The target is an SRPBCC family protein from an unclassified Sagittula: MTLTIRKSVMLSASKDTVWDHLTRAELLGKWFNPARADLSEGQPYELYNAANDNTLCWGTVEKLSPKDHMRWSFTVSPLNGTMTTVTWDLETVPGGTQLSLVHSGLPEGAEDFAVVLGFDKGWHEFMGRLHEIDKMGLPTPCHELT

The starting binder is an antibody Fv: VH: EVQLVESGGGLIQPGGSLRLSCAASGLTISNHPMSWVRQAPGKGLEWVSVIVTKDYTSYADSVKGRFTISRDNSKNTLYLQMNSLRAEDTAVYYCARGPLVLKSWGQGTLVTVSS VL: DIQMTQSPSSLSASVGDRVTITCQASQDINKYLNWYQQKPGKAPKLLIYDAKKLQTGVPSRFSGSGSGTDFTFTISSLQPEDIATYYCQQFKKLPITFGQGTRLEIK

In silico complex, binder last:
């Protein structure tokens, strides 16, 4: 058995704008951590600390349905090579977009629970940051994807 | 300090097999995507393969089906199994840290494929 | 696959000269380009990433610029220890690809 973290935020921005903040390298850095390159299906990704250039988390973009759904394989150094799954889903709601995260495949054991708590706290803080930036108006980026 | 040391190169006839090793110190190999890059004598750099996760490896078209990248986390070592070798596989093989930006490189091991 | 074309293939310059090497991508790669230095008999060394960011420990005489498809690498004042072959490399997506290299020699 594995543990699962679930989070949702309601944003006033459109699905297009929210999607760009999940997939564009620099826009991810406004609320979470920047990627080394824009995310695209079937490609590896690394999210890193801009202050020291250290990689924080990495994996692959396993599935990408534009403006609707994205799935990452996801790991960090404390997981010692264990892979987890992060899924993002966007849904139009009155007045904006609901962004939902599911982080699954997390270890159950007492030995790893501090890492699980760290993920839970981290997602809460980062998605709250995205909500705060949304209150100020998320930028409308160029939609050229390559 | 990160050190990557390749070994296992040598002279082999076409159709033969070799396994290259890349022993790492100063980093835990399971915590980093790792790549192989090769350089034919007097030529430029060519990406060969990457291992990003247990479930994600990728290969250049020129080596798909013949080469397999892997790692042994207990030995902190990256491998490249090379089968069905051809003359055009003759090169110095480097291991490097990263899938996209290659920050740390080994010194390379020479593979020569000739009759 | 994204093809990278470097110019020139080789270059001779004097100590103190400004040296410029260009790199062109076959499609838009944003700023996702690196520059590597390879001295004879040695492994490549990362100098510049993200088109213009200097890797730690790299002298300030090295610089990079550009975005999209056209990129430039510059040595502001050539030093004797800069004899090497220089490679650009895109990292927008796999397969990562390198330019053919520019061999730099001192006159």
């Amino acid at each position: 058995m594995t543990l699962t973290i679930r989070k949702s935020v309601m944003l006033s921005a459109s699905k297009d704008t929210v999607w760009d903040h999940l997939t564009r390298a620099e826009l991810l850095g406004k609320w979470f951590n920047p990627a080394r390159a824009d995310l695209s299906e079937g490609q590896p990704y690394e999210l890193y600390n801009a202050a020291n250039d250290n990689t924080l988390c990495w994996g692959t973009v396993e599935k990408l349905s534009p403006k609707d759904h994205m799935r990452w394989s996801f790991t960090v150094s404390p997981l010692n090579g264990t892979m987890t799954t992060v899924t993002w889903d966007l849904e139009t709601v009155p007045g904006g977009t609901q962004l939902s995260l599911v982080h699954s495949g997390l270890p159950e054991g007492a030995e790893d629970f501090a890492v699980v708590l760290g993920f839970d706290k981290g997602w809460h803080e980062f998605m709250g940051r995205l909500h705060e930036i949304d209150k100020m108006g998320l930028p409308t980026p160029c939609h050229e994807l390559t | 300090e990160v050190q990557l040391v390749e070994s296992g190169g040598g002279l082999i006839q076409p159709g033969g097999s070799l396994r290259l090793s890349c022993a790492a110190s100063g980093l835990t190999i399971s915590n980093h995507p790792m790549s192989w890059v090769r350089q034919a004598p007097g030529k430029g750099l060519e990406w060969v393969s990457v291992i990003v996760t247990k479930d994600y490896t990728s290969y250049a078209d020129s080596v798909k089906g013949r080469f397999t990248i892997s790692r042994d986390n207990s030995k902190n070592t990256l491998y490249l199994q090379m089968n069905s070798l051809r003359a055009e596989d003759t090169a110095v093989y480097y291991c490097a840290r990263g899938p996209l930006v290659l920050k740390s490189w080994g010194q390379g091991t020479l593979v020569t494929v000739s009759s | 696959d994204i093809q990278m074309t470097q110019s020139p293939s080789s270059l001779s310059a004097s100590v103190g000269d400004r040296v410029t090497i260009t790199c062109q991508a076959s499609q838009d790669i944003n700023k996702y380009l690196n520059w590597y230095q390879q001295k004879p008999g040695k492994a490549p060394k990362l100098l510049i990433y993200d088109a213009k960011k200097l890797q730690t420990g790299v002298p300030s005489r090295f610089s990079g610029s550009g975005s999209g498809t056209d990129f430039t690498f510059t040595i502001s004042s050539l030093q004797p220890e800069d004899i090497a072959t220089y490679y650009c490399q895109q990292f927008k997506k796999l397969p990562i690809t390198f330019g053919q290299g520019t061999r730099l020699e001192i006159k």

Binder residues carry the prefix HC (heavy chain) or LC (light chain), and all others belong to the target. Numbering is sequential along each chain. Every structure and outcome here is a computer prediction, not a measurement.

In the starting complex, the heavy chain loops cover strand residues Gly42, Pro44, Glu46 and Trp58 to Thr60, and also reach Asp53, Ser77 and Met83. The light chain meets Ala25, the Arg36 to Asp38 loop, Gln43, Pro44 and Asp53. Each variant is built on the incumbent, the best design so far, and compared with it.

## Variant 1: HC Y56I

The predicted affinity of HC Y56I comes out far behind that of the starting design. In CDR-H2, HC Tyr56 hydrogen bonds to the Gly42 backbone and rests against Pro44 and Thr60. With isoleucine, the complex cannot be modeled reliably. Isoleucine has neither the hydroxyl nor the flat ring, and either loss could be responsible.

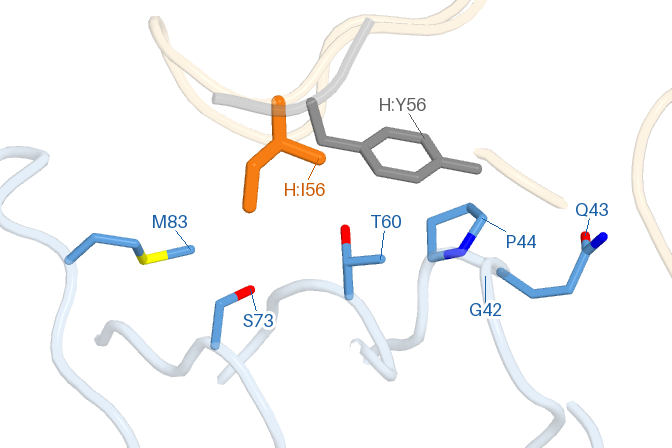
HC Y56I, with the old side chain in gray, the new one in orange, and target residues including Gly42, Pro44 and Thr60 in blue. Only one of the repeated predictions is pictured each time, with dashes for its possible hydrogen bonds; a bond that most other predictions lack is treated as absent in the text.

## Variant 2: HC T53Y and LC L94H

Modeling suggests that HC T53Y with LC L94H greatly loosens binding. In the incumbent, HC Thr53 in CDR-H2 touches Met83, while LC Leu94 in CDR-L3 lies against Pro44 and hydrogen bonds to Gln43 through its own backbone. The variant has no dependable placement. Tyrosine may be too bulky or histidine too polar, but their effects cannot be separated.

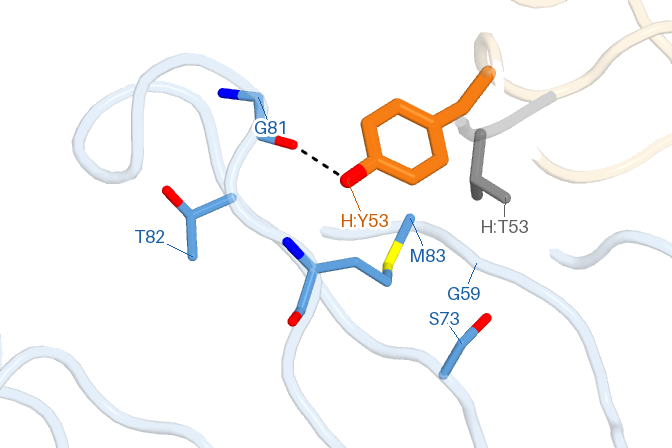
HC T53Y beside Gly59, Gly81 and Met83.

## Variant 3: HC P99A

Predicted binding after HC P99A is far worse than the incumbent's. HC Pro99 in CDR-H3 sits against Pro44 and Glu46. Alanine gives up that packing for a hydrogen bond from its backbone to Glu46, which HC Pro33 now also touches. These gains apparently cannot replace the proline ring, which offers nonpolar surface and may stiffen the loop.

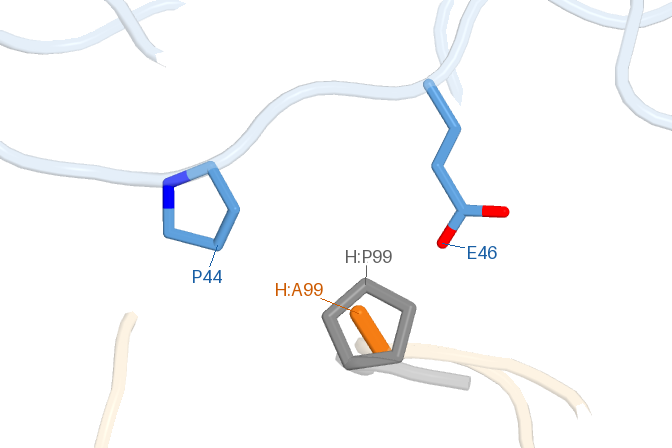
HC P99A beside Pro44 and Glu46.

## Variant 4: HC V52Q and HC V101T

The takeaway for HC V52Q with HC V101T is that predicted binding deteriorates sharply. HC Val52 in CDR-H2 fits against Pro44, Gly59 and Thr60, whereas HC Val101 in CDR-H3 only grazes Arg36. No trustworthy complex emerges with the replacements. A long, polar glutamine in a close-packed spot is the likelier cause, though it is not tested alone.

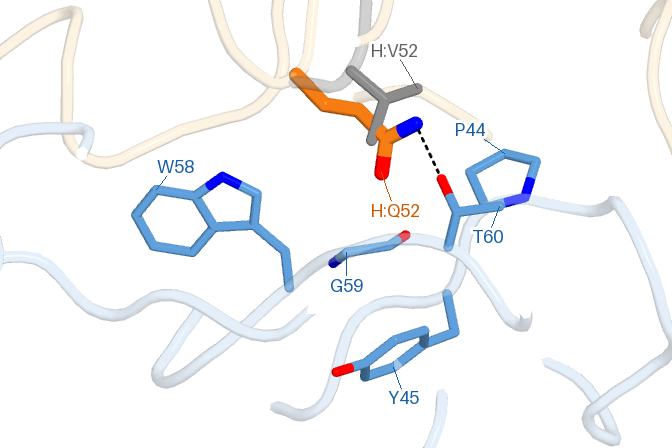
HC V52Q beside Pro44, Gly59 and Thr60.

## Variant 5: LC Y32F

Set against the incumbent, LC Y32F comes out ahead in predicted affinity and is carried forward. LC Tyr32 in CDR-L1 contacts Ala25, Arg36, Ala37 and Asp38, with a hydrogen bond to Asp38. Phenylalanine loses that bond and the Arg36 contact but keeps the remaining packing. The ring seems to be what this alanine patch needs, and the hydroxyl may not repay the cost of leaving water.

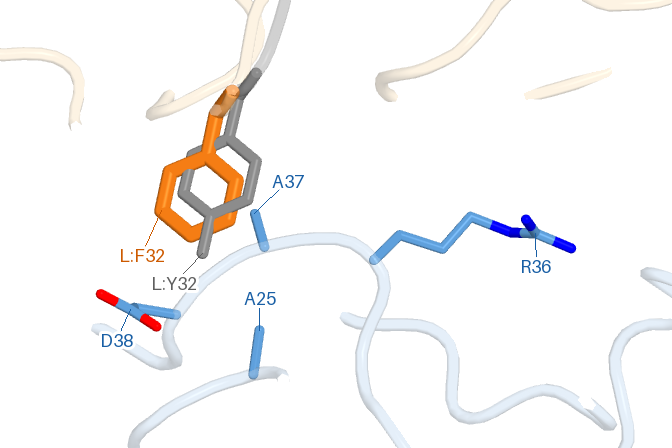
LC Y32F beside Ala25, Arg36, Ala37 and Asp38.

## Variant 6: LC F91K and LC K93N

The modeled complex suggests that LC F91K with LC K93N tightens binding, so both CDR-L3 replacements join the incumbent. LC Phe91 leans on Arg36 and Ala37, while the lysine instead hydrogen bonds to the Arg36 backbone. LC Asn93 keeps its predecessor's contact with Gln43 and adds a hydrogen bond to Ser40. Elsewhere, HC Asn31 loses its bond to Ser77. This target loop appears to suit well-placed polar partners, although neither replacement can take the credit alone.

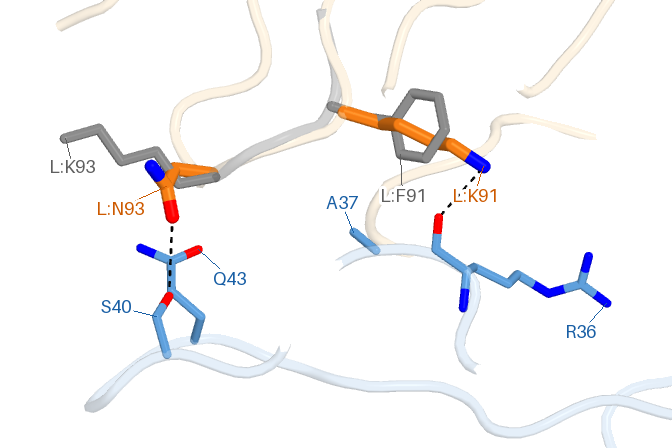
LC F91K and LC K93N beside Arg36, Ala37, Ser40 and Gln43.

## Variant 7: LC L94F

Binding after LC L94F is expected to be worse than the incumbent's. Like leucine, phenylalanine touches Pro44 and makes the backbone hydrogen bond to Gln43. However, HC Leu100 leaves Pro44, and LC Asn93 loses both Ser40 and Gln43. The larger ring probably keeps its place by displacing its neighbors.

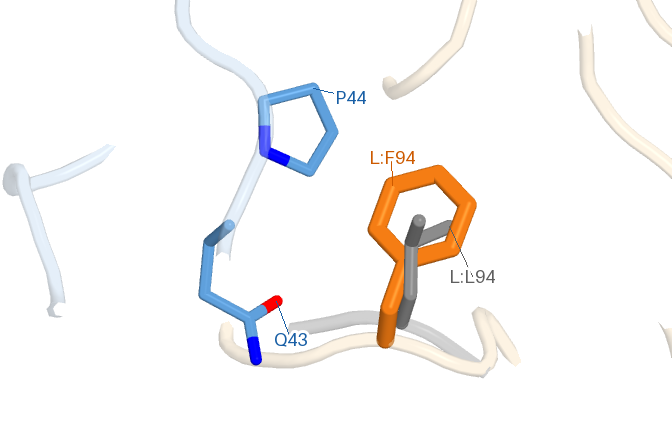
LC L94F beside Gln43 and Pro44.

## Variant 8: HC V52I and LC K31R

For HC V52I with LC K31R, the takeaway is that computed binding deteriorates. Isoleucine adds Thr60 to the Pro44 and Gly59 contacts that HC Val52 makes in this incumbent. In CDR-L1, arginine keeps the lysine's contact with Glu26 and adds a salt bridge, and LC Lys53 also pairs with Glu26. Meanwhile HC Tyr56 comes away from Pro44. That disturbance may outweigh the salt bridges, which often contribute little when exposed to water.

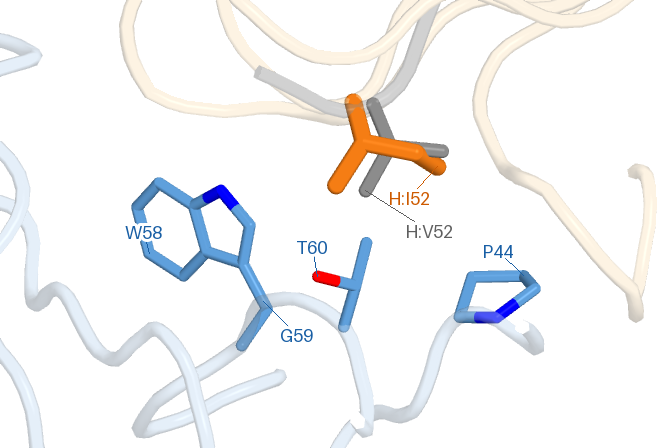
HC V52I beside Pro44, Trp58, Gly59 and Thr60.

## Variant 9: HC P33L

The predicted affinity of HC P33L falls behind the incumbent's. HC Pro33 in CDR-H1 rests on Trp58. Leucine keeps that contact and reaches Glu46, and HC Asn31 regains its hydrogen bond to Ser77. Yet HC Val52, HC Tyr56 and HC Leu100 all part from Pro44, suggesting that the longer side chain shifts how the heavy chain sits.

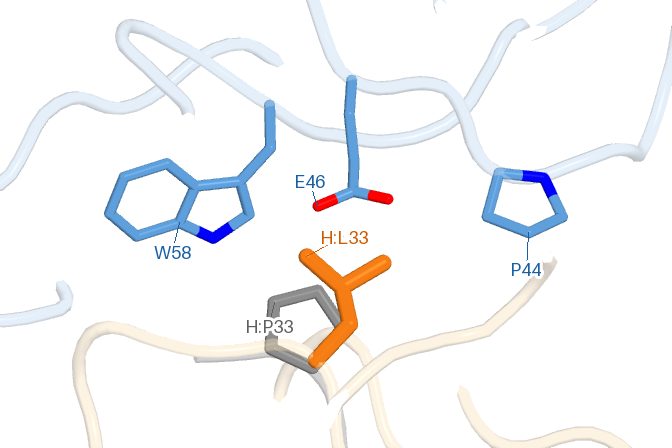
HC P33L beside Pro44, Glu46 and Trp58.

## Variant 10: HC T53S

The model indicates that HC T53S tightens binding, and this variant becomes the incumbent. Serine touches Met83 as threonine does, while neighboring HC Val52 trades Pro44 for Thr60. Removing a methyl group may let CDR-H2 settle more comfortably, but the contacts do not clearly explain the gain.

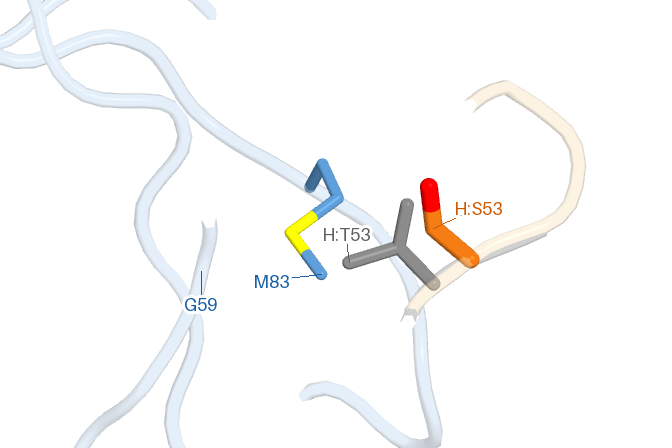
HC T53S beside Gly59 and Met83.

## Variant 11: HC P33L in the HC Ser53 background

Predicted binding after HC P33L is again worse than the incumbent's. Leucine once more adds Glu46 to the proline's Trp58 contact, but HC Leu100 loses Pro44 and HC Val101 loses Arg36. HC Leu100 lets go in both backgrounds, which points to a disturbance of CDR-H3.

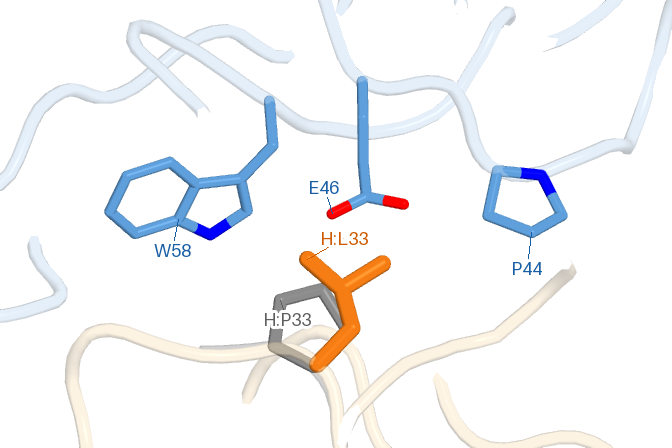
HC P33L with Pro44, Glu46 and Trp58.

## Variant 12: HC V52Y and HC Y56L

The verdict on HC V52Y with HC Y56L is a steep fall in predicted binding. In the incumbent, HC Val52 lies against Gly59 and Thr60, and HC Tyr56 covers Gly42, Pro44 and Thr60 while bonding to the Gly42 backbone. The variant cannot be placed with confidence. As with HC Y56I, an aliphatic side chain seems a poor substitute for tyrosine, though crowding at HC position 52 may contribute.

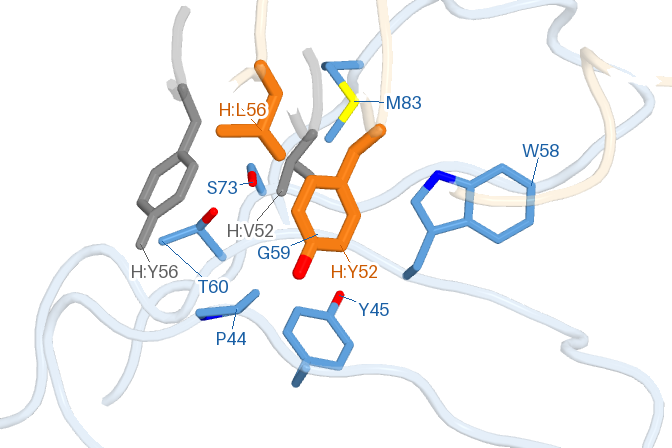
HC V52Y and HC Y56L beside Pro44, Gly59 and Thr60.

## Variant 13: LC F32G and LC N93H

In computed affinity, LC F32G with LC N93H trails the incumbent. Glycine has no stable target contact where phenylalanine covers Ala25, Ala37 and Asp38. Histidine keeps Gln43 but lacks the asparagine's bond to Ser40.

Elsewhere, LC Asn30 gains a hydrogen bond to Asp38, LC Lys91 touches Ala37 and HC Lys103 touches Arg36. HC Lys103 also loses its bond to the Asp53 backbone, and LC Lys31 leaves Glu26. The new contacts apparently fail to offset the losses, and either replacement could be responsible.

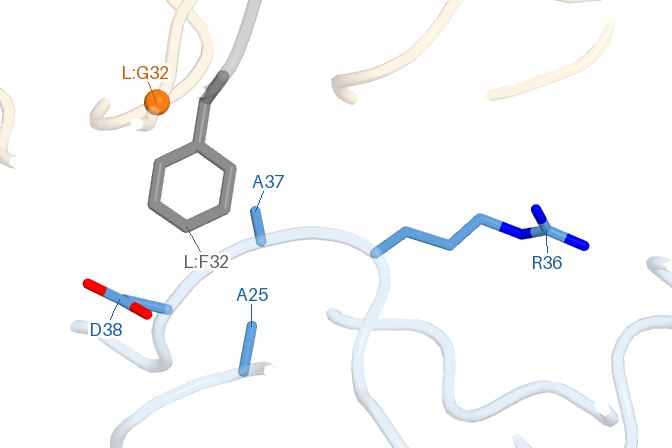
LC F32G beside Ala25, Arg36, Ala37 and Asp38.

## Variant 14: HC S30I and HC H32N

The modeled complex suggests that HC S30I with HC H32N leaves binding about the same, so the incumbent stays. In CDR-H1, HC Ser30 only brushes Trp58, Asn80 and Gly81, while isoleucine makes firmer contact with the last two. HC position 32 skims Trp58 with either side chain, and HC Asn31 gains a hydrogen bond to the Ser77 backbone. Extra contact at this edge seems to be worth little.

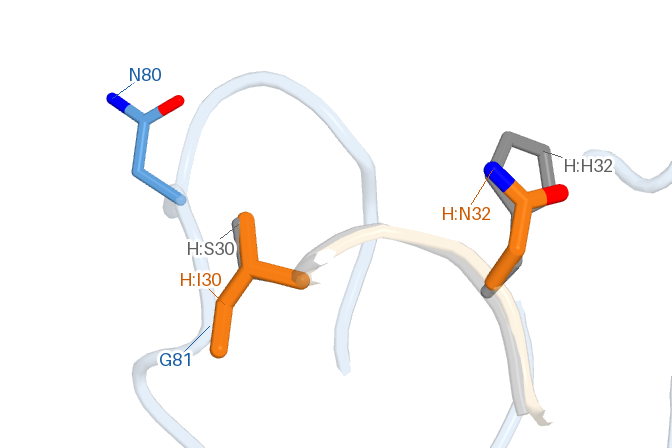
HC S30I and HC H32N beside Asn80 and Gly81.

## Variant 15: HC S30L and LC K91D

Binding after HC S30L with LC K91D is predicted to be far worse than the incumbent's. Leucine reaches Asn80 and Gly81 much as isoleucine does. Aspartate loses the lysine's bond to the Arg36 backbone and scarcely meets Arg36 or Ala37, while LC Asn93 slips from Gln43. The aspartate is the likelier cause, since a short carboxylate cannot donate a hydrogen bond to a backbone carbonyl, but it is not tested alone.

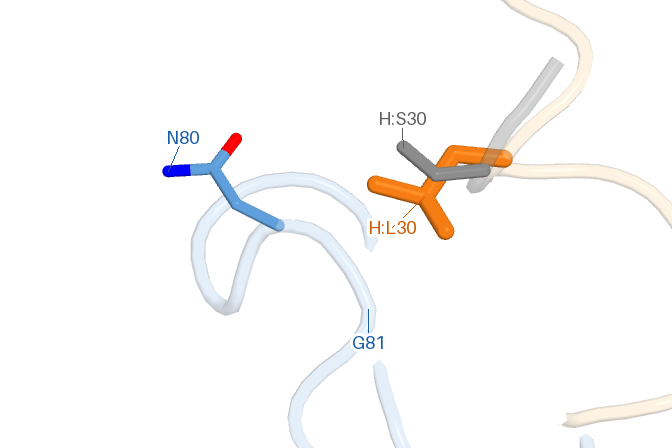
HC S30L beside Asn80 and Gly81.

## The final design and what the target wants

Variant 10 is the overall best, combining HC T53S, LC Y32F, LC F91K and LC K93N. Its interface is modeled with confidence, and its predicted binding is far better than the starting design's.

Its sequence is: VH: EVQLVESGGGLIQPGGSLRLSCAASGLTISNHPMSWVRQAPGKGLEWVSVIVSKDYTSYADSVKGRFTISRDNSKNTLYLQMNSLRAEDTAVYYCARGPLVLKSWGQGTLVTVSS VL: DIQMTQSPSSLSASVGDRVTITCQASQDINKFLNWYQQKPGKAPKLLIYDAKKLQTGVPSRFSGSGSGTDFTFTISSLQPEDIATYYCQQKKNLPITFGQGTRLEIK

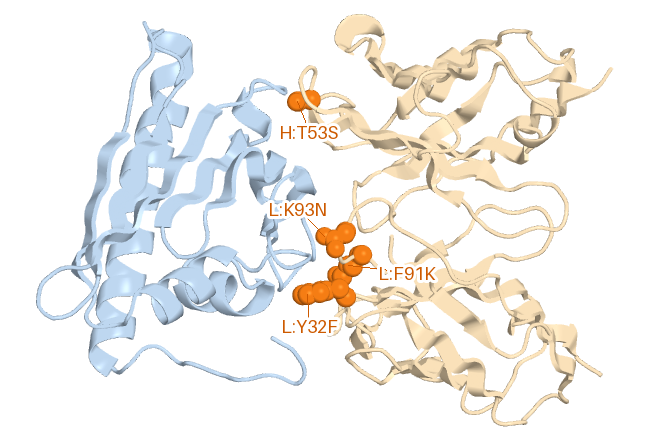
The final complex, with the target in pale blue, the binder in pale orange, and side chains that differ from the start as orange spheres.

On the target's strands, the predictions favor a close fit around Pro44, Trp58 and Thr60. That means tyrosine at HC 56 to reach the Gly42 backbone, prolines at HC 33 and HC 99, and leucine at LC 94. A small serine suits HC 53 beside Met83. Valine remains the safest choice at HC 52, although its alternatives appear only alongside other replacements.

Around the Arg36 to Ser40 loop, they favor a nonpolar aromatic ring at LC 32 and hydrogen bonding from the LC Lys91 and LC Asn93 pair.

They disfavor aliphatic side chains at HC 56, extra bulk that displaces neighbors around Pro44, and probably an acid at LC 91. Variants that add contacts at Glu26, Asn80 or Gly81 bring no predicted gain, so any new contact should be weighed against the packing it might disturb.